Minibinder design against an Altarchaeales THUMP domain-containing protein

The binder covers a mostly helical surface, edged by loops, on a THUMP domain-containing protein from Candidatus Altarchaeales. All structures and outcomes here are computed, not measured, and real binding may differ.

Target: MYLITAKYFNDAERKRIEYIIKLWEDKVNIIKPPGITFLVDGKPDEIVNELASKISEKNIDVFKLDELSLNLEKGRKKTEMSFDVDVNAVEKFVGFVMAKRKGVLKRESKKPRIKEYSVYTNKGGGDVVVKFSSGEDGKGTTKETKLLIVIEAFEPALSYLYRIITEDFEYFKEGV

Starting binder, 68 residues: KFTFEFDDDDDDGISFNLSDEFVRSFTNEELQIIKERYGRRFKKKGGEKAKEMRKRFDEFFEELENFR

The predicted pose of the binder on its target:
């Protein structure tokens, strides 16, 4: 039997954790510990004795925890697309798609032109980095833009994000 | 402030919540390119539901164009 702790810092994260637990309740035996659970850094003898003096010792369980090391690896997928419109239009379309996918812009650079998004879907979340390239861009506009898209996520979100994002951008190509 | 929603069996739904600031950043040409090209996703489906979605999409972009 394994103990899992999952921290959350807002209500959306809490709901995601609860949803996963609910999804898995029919697949594995999940036990939410009743009462108060806490960690003690050090020997527990004195605090356990004081607990046992005030509540029934049958209601006190003490466990020694050994850290389990998991090898969690994010996957990466990348693709490159070309568009027959100027870079400003492509940039606005990326913003439009990310609004659809509830993407939060984390970081932006203008030289090179790069945008980094955190995206969450019903199939999970991931990071999406886009880089815009065009011909020489003085003050004039070039009607040719290359978009490099890099997605990092755990499966199943990685494959899902790759599919839906590439589909959205395929519509933006001329002659689709 | 600007919201478009519809249900799509092939996606986890389409929902746009665009801020006034983002909408103001568009040129008319940028809006037209996005409307025309992204709107293609609604052309391939037939039936009454698809026609309604296309109509709602077009109305949404009229709202953006008028605000802008």
């Amino acid at each position: 039997m394994y103990l899992i702790t999952a921290k959350y810092f807002n209500d959306a994260e809490r709901k995601r954790i609860e949803y996963i637990i609910k999804l898995w309740e029919d697949k594995v035996n999940i036990i939410k510990p009743p009462g108060i659970t806490f960690l003690v850094d050090g020997k527990p003898d004195e605090i356990v004795n004081e607990l046992a003096s005030k509540i029934s010792e049958k209601n006190i369980d003490v466990f020694k925890l050994d850290e389990l090391s998991l090898n969690l690896e994010k996957g990466r997928k990348k693709t490159e697309m070309s568009f027959d419109v100027d870079v400003n239009a492509v940039e606005k379309f990326v913003g439009f798609v990310m609004a659809k996918r509830k993407g939060v812009l984390k970081r932006e650079s203008k030289k090179p032109r790069i945008k980094e998004y955190s995206v969450y879907t019903n199939k999970g979340g991931g990071d999406v980095v886009v880089k815009f390239s065009s011909g020489e861009d003085g003050k004039g506009t070039t009607k040719e833009t290359k978009l490099l898209i890099v997605i990092e996520a755990f499966e199943p979100a990685l494959s899902y994000l790759y599919r839906i994002i590439t589909e959205d951008f395929e519509y933006f190509k001329e002659g689709v | 402030k600007f919201t478009f929603e519809f249900d799509d069996d092939d996606d986890d739904g389409i929902s746009f919540n665009l801020s006034d600031e983002f909408v103001r950043s568009f040129t008319n040409e940028e809006l037209q390119i996005i409307k025309e090209r992204y709107g293609r996703r609604f052309k391939k489906k037939g039936g009454e539901k698809a026609k309604e979605m296309r109509k709602r999409f077009d109305e949404f972009f009229e709202e953006l164009e008028n605000f802008r």

Every substitution is in the binder. Each mutant is made from and compared with the working design, the best one so far.

1. Here's the takeaway for D11M with R37H: predicted binding deteriorates. Originally, binder loop residue D11 forms salt bridges with target K100 and R101. R37, in helix 2, pairs with target D84 and E174 and both hydrogen-bonds to and rests against F172. Methionine is uncharged and histidine is short and mostly neutral, so lost charge pairing is a plausible cause. The mutant cannot be placed reliably on the target, and the two effects cannot be separated.

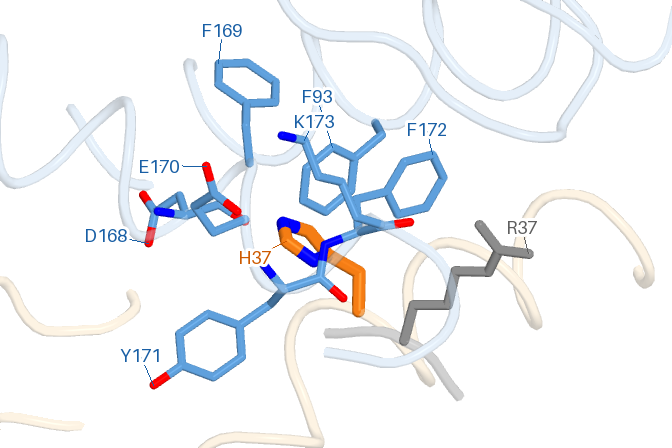
R37H, overlaid on the earlier pose near target Y171, F172 and K173, with the old side chain gray, the new one orange and target residues blue. These views use one predicted model apiece and draw its polar contacts as dashes; the text counts only contacts that most of the models share.

2. The G13P/E29D mutant looks like a wash in the prediction. Proline removes a glancing contact between the binder loop and target R101, and the shorter aspartate in helix 2 gives up a salt bridge to target K143. Binder R37 and R40 also stop pairing with target E174, while R40 picks up V176. These salt bridges appear dispensable.

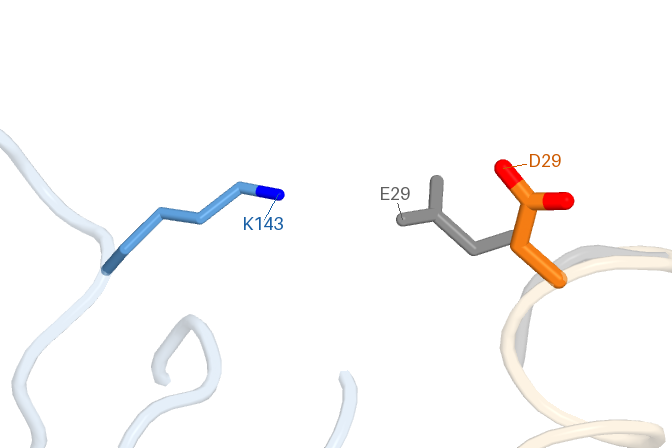
E29D beside target K143.

3. For predicted binding, F22L with I33E and R40L is strongly detrimental. Binder F22, in helix 1, normally lies against target G95 and F96. In helix 2, I33 sits on target V85 and F172, and R40 engages the K173 backbone and E174. No dependable pose emerges for the mutant. A charge at the hydrophobic I33 site could be costly, but any of the three may contribute.

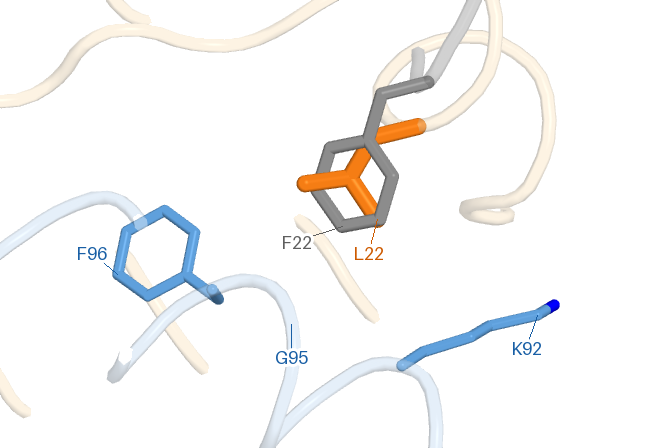
F22L with target K92, G95 and F96.

4. The D11K variant is predicted to bind about as tightly as the working design. The salt bridges to target K100 and R101 disappear, and binder D12 no longer rests on target Y160. Tolerance of a charge reversal suggests that this loop contributes little, which points toward R37H in mutant 1 without proving it responsible.

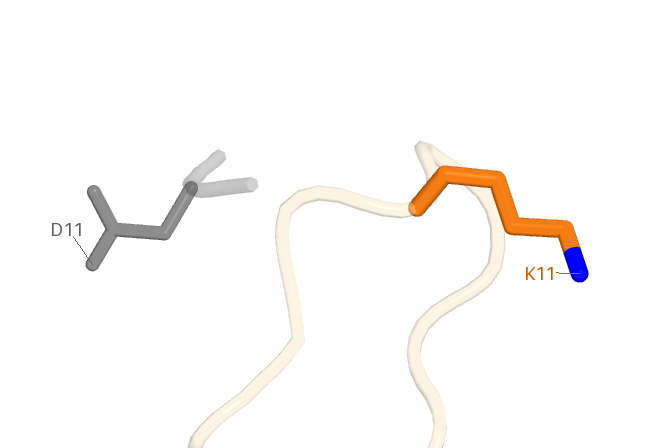
D11K, with the old binder overlaid on the new pose and no target residue close enough to draw.

5. The takeaway for E30K: predicted binding deteriorates sharply. Binder E30, in helix 2, sits against target A89 and forms a salt bridge with K92, although the like-charged D86 is nearby. Lysine might have suited D86, but it would also face the positive K92, and the model finds no reliable placement. Pairing with K92 seems the more important consideration.

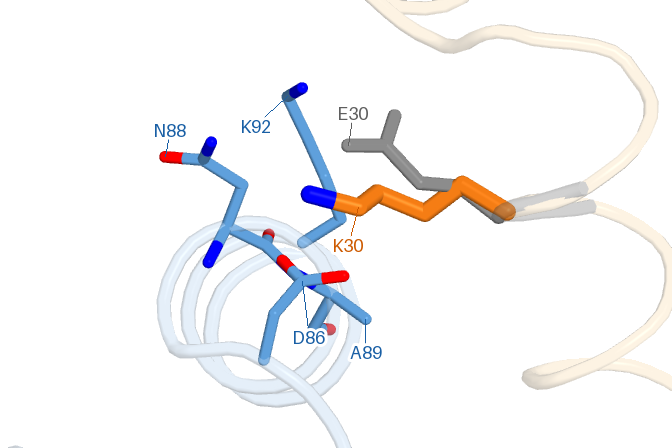
E30K, overlaid on the earlier pose near target D86, N88, A89 and K92.

6. The F16V/E30A/F61E mutant looks like a large step backward in the prediction. Binder F16, in strand 2, covers target F96 and K100, and F61, in helix 3, also contacts F96. The substitutions shrink one ring, replace the other with a charge and remove the partner of target K92. With the pose uncertain, the cause is unresolved, though losing E30 fits mutant 5.

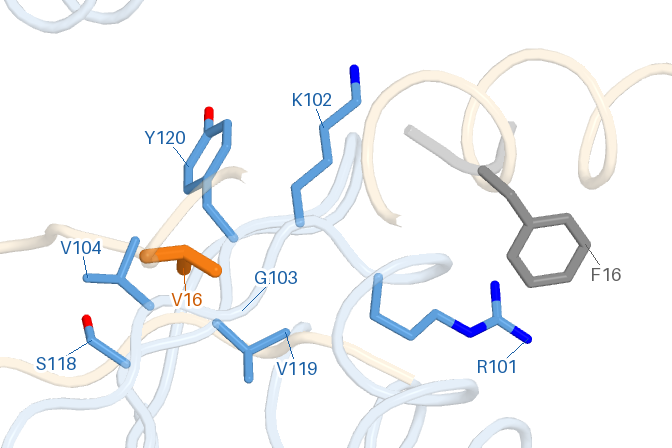
F16V, overlaid on the earlier pose near target R101, K102, G103 and V104.

7. For predicted binding, N17T is beneficial. Binder N17, in strand 2, has no consistent target contact, and threonine only grazes A99. Binder F16 gains target A99 and Y38 gains Y171, while the R40–E174 and R41–D168 salt bridges and the D12–Y160 packing lapse. Threonine favors β-strands, so it may help by steadying the strand. This mutant becomes the working design.

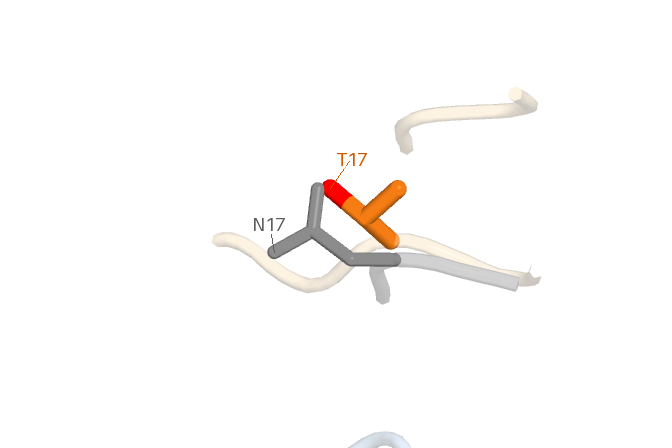
N17T, with no target residue close enough to draw.

8. The F16V/I33L/R54Q variant is predicted to bind more tightly than the working design. Binder V16 keeps the contacts with target F96, A99 and K100, and L33 keeps V85 and F172, although binder I34 loses F172. Position 54, in helix 3, makes no consistent contact either way. Valine suits strands and leucine suits helices, which may help, but no substitution is isolated. Position 16 evidently need not be aromatic. All three are carried forward.

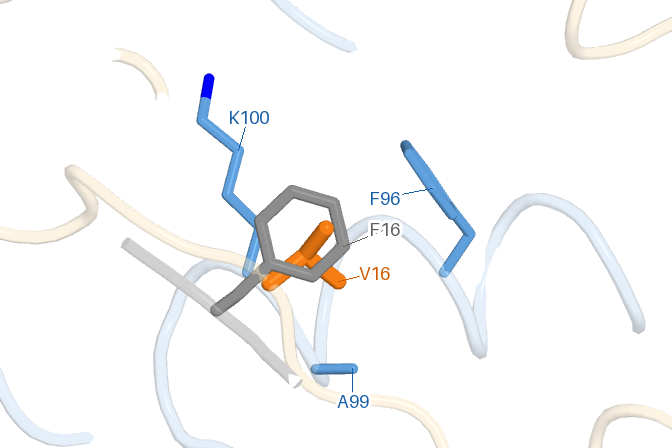
F16V with target F96, A99 and K100.

9. The takeaway for F26Y with R37Q: predicted binding deteriorates greatly. Binder Y26, in the loop before helix 2, still lies on target K92 and adds a hydrogen bond to its backbone. Q37 stays against target F172 but loses the backbone hydrogen bond there and the salt bridges to D84 and E174. Nearby packing shifts, with binder L18 leaving target F96 and E30 leaving A89. Loss of arginine is the likelier cause, consistent with mutant 1, but the tyrosine is never tested alone.

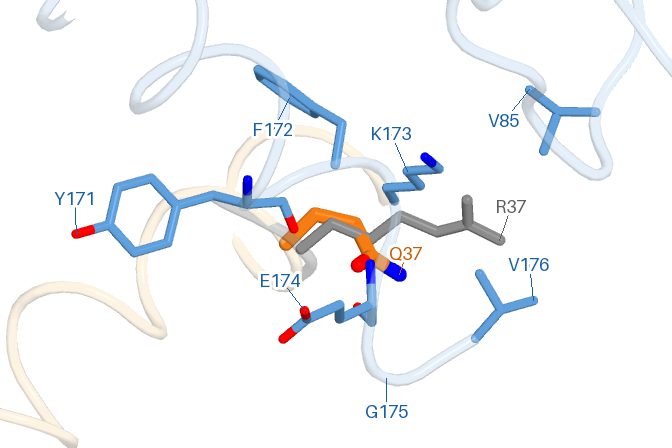
R37Q with target V85, Y171, F172, K173 and E174.

10. The K45M/F61I mutant looks like an improvement in the prediction. Binder position 45, in helix 2, has no consistent target contact before or after, and I61 gives up the contact that F61 made with target F96. The contacts do not explain the gain, which may arise within the binder's own fold. Both substitutions join the working design.

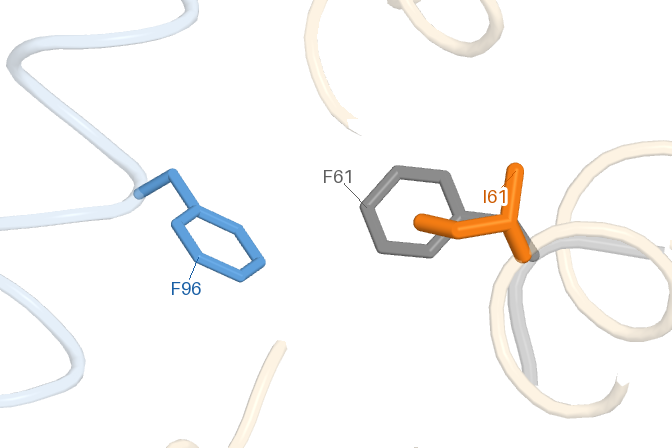
F61I near target F96.

11. For predicted binding, K35R is neutral. Neither side chain at this helix 2 position of the binder engages the target consistently, and the positive charge is preserved. The substitution is not kept.

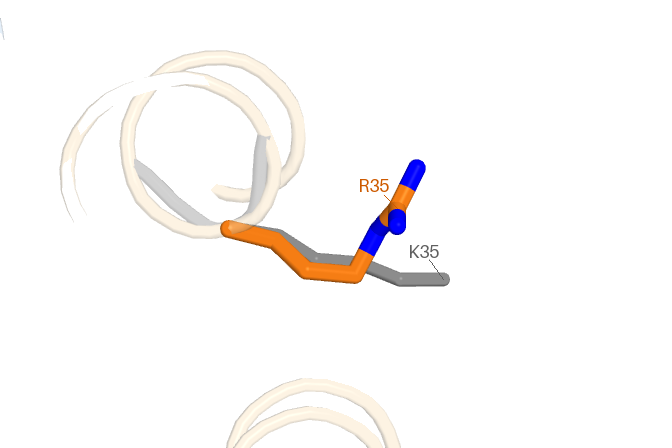
K35R, with no target residue close enough to draw.

12. The D11E variant is expected to bind about as tightly as the working design. Binder D11 now pairs with target R101 and both hydrogen-bonds to and lies against Y160. The longer glutamate keeps the salt bridge and the Y160 packing and reaches target N122, but loses the hydrogen bond. The position again appears permissive, and aspartate stays.

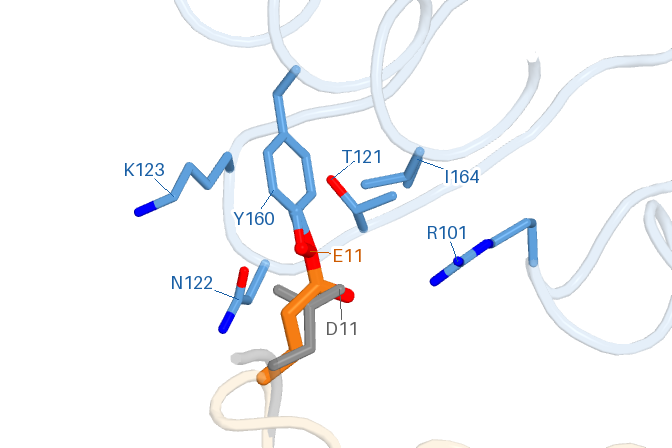
D11E with target R101, N122 and Y160.

13. The takeaway for K1S: predicted binding holds steady. The binder's first residue has no lasting target contact in either form. Elsewhere, binder D11 gains a salt bridge to target K123, L33 moves from target F172 to F93, and Y38 does the reverse. This reshuffling brings no net benefit, and K1 stays.

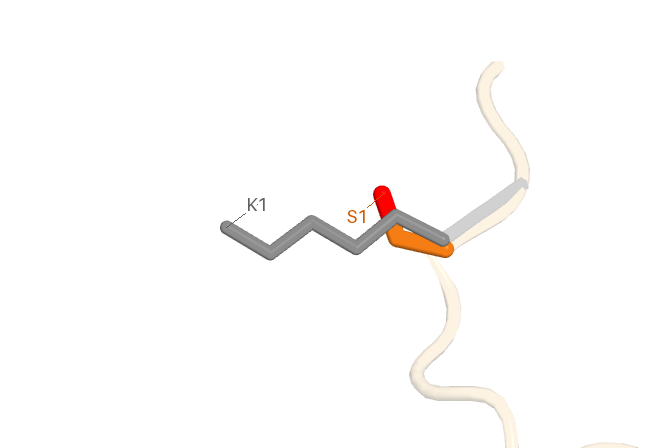
K1S, with no target residue close enough to draw.

14. The I14E mutant looks like a wash in the prediction. Binder loop residue I14 only brushes target K100 in the working design. Glutamate forms no stable pair with that lysine, and binder D11 loses its salt bridge to target R101. Extra negative charge here seems to offer nothing, and I14 stays.

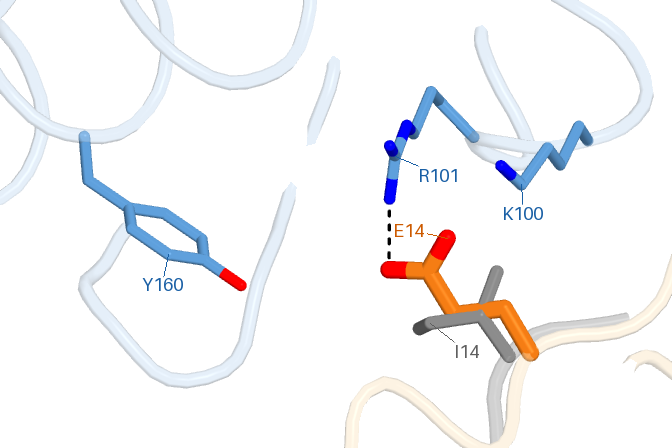
I14E near target K100, R101 and Y160.

15. For predicted binding, D9G with F22H is detrimental. Glycine removes a marginal contact between the binder loop and target R101. H22 still lies on target G95, but is smaller and more polar than phenylalanine. Binder F6 loses target F96, and new binder-to-target links (D10–R163, D11–K100 and S15–K102) do not compensate. Poorer hydrophobic cover or a looser loop could be responsible.

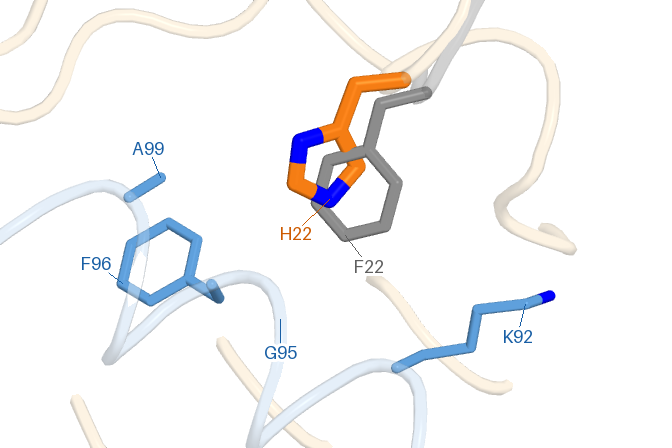
F22H with target K92, G95, F96 and A99.

The best design overall is mutant 10, carrying F16V, N17T, I33L, K45M, R54Q and F61I. Its predicted binding is far better than that of the start, and its interface is modelled with confidence.

Final binder: KFTFEFDDDDDDGISVTLSDEFVRSFTNEELQLIKERYGRRFKKMGGEKAKEMQKRFDEFIEELENFR

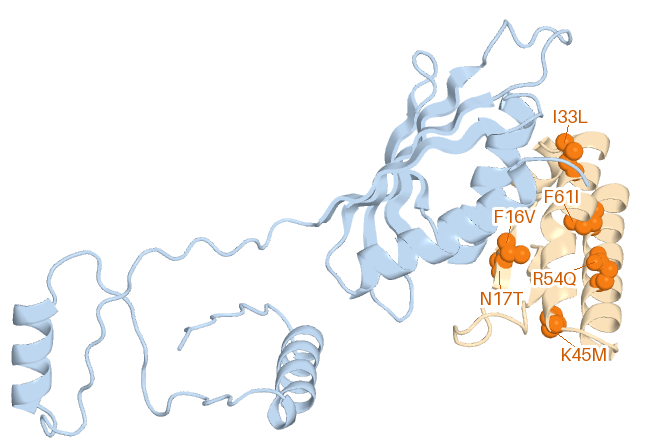
The final complex, with the target pale blue, the binder pale orange and side chains that differ from the start as orange spheres.

The predictions favor a binder that covers the target's hydrophobic patch and places suitable charges at its edges. Target F96 is central, contacted by binder F6, V16, L18, I34, Y38 and F57. Binder F22 covers target G95, F26 lies along K92, and L33 sits on V85 and F172. Y38 also contacts target F93 and Y171 and hydrogen-bonds to K100 and D168. Hydrophobic side chains are favored across this area, with valine sufficient at 16 and leucine at 33, though several of these positions are untested. Threonine is preferred to asparagine at strand position 17.

Among the charges, the predictions favor glutamate at binder position 30, facing target K92, and arginine at 37, reaching D84 and the F172 backbone. The clearest thing to avoid is lysine at 30. Replacing R37 or F22, or putting glutamate at 33 or 61, also accompanies weaker predicted binding, but only in combined mutants. Binder positions 1, 11, 13, 14, 29 and 35 tolerate the changes seen in the neutral mutants, and extra salt bridges from the acidic loop bring no predicted gain.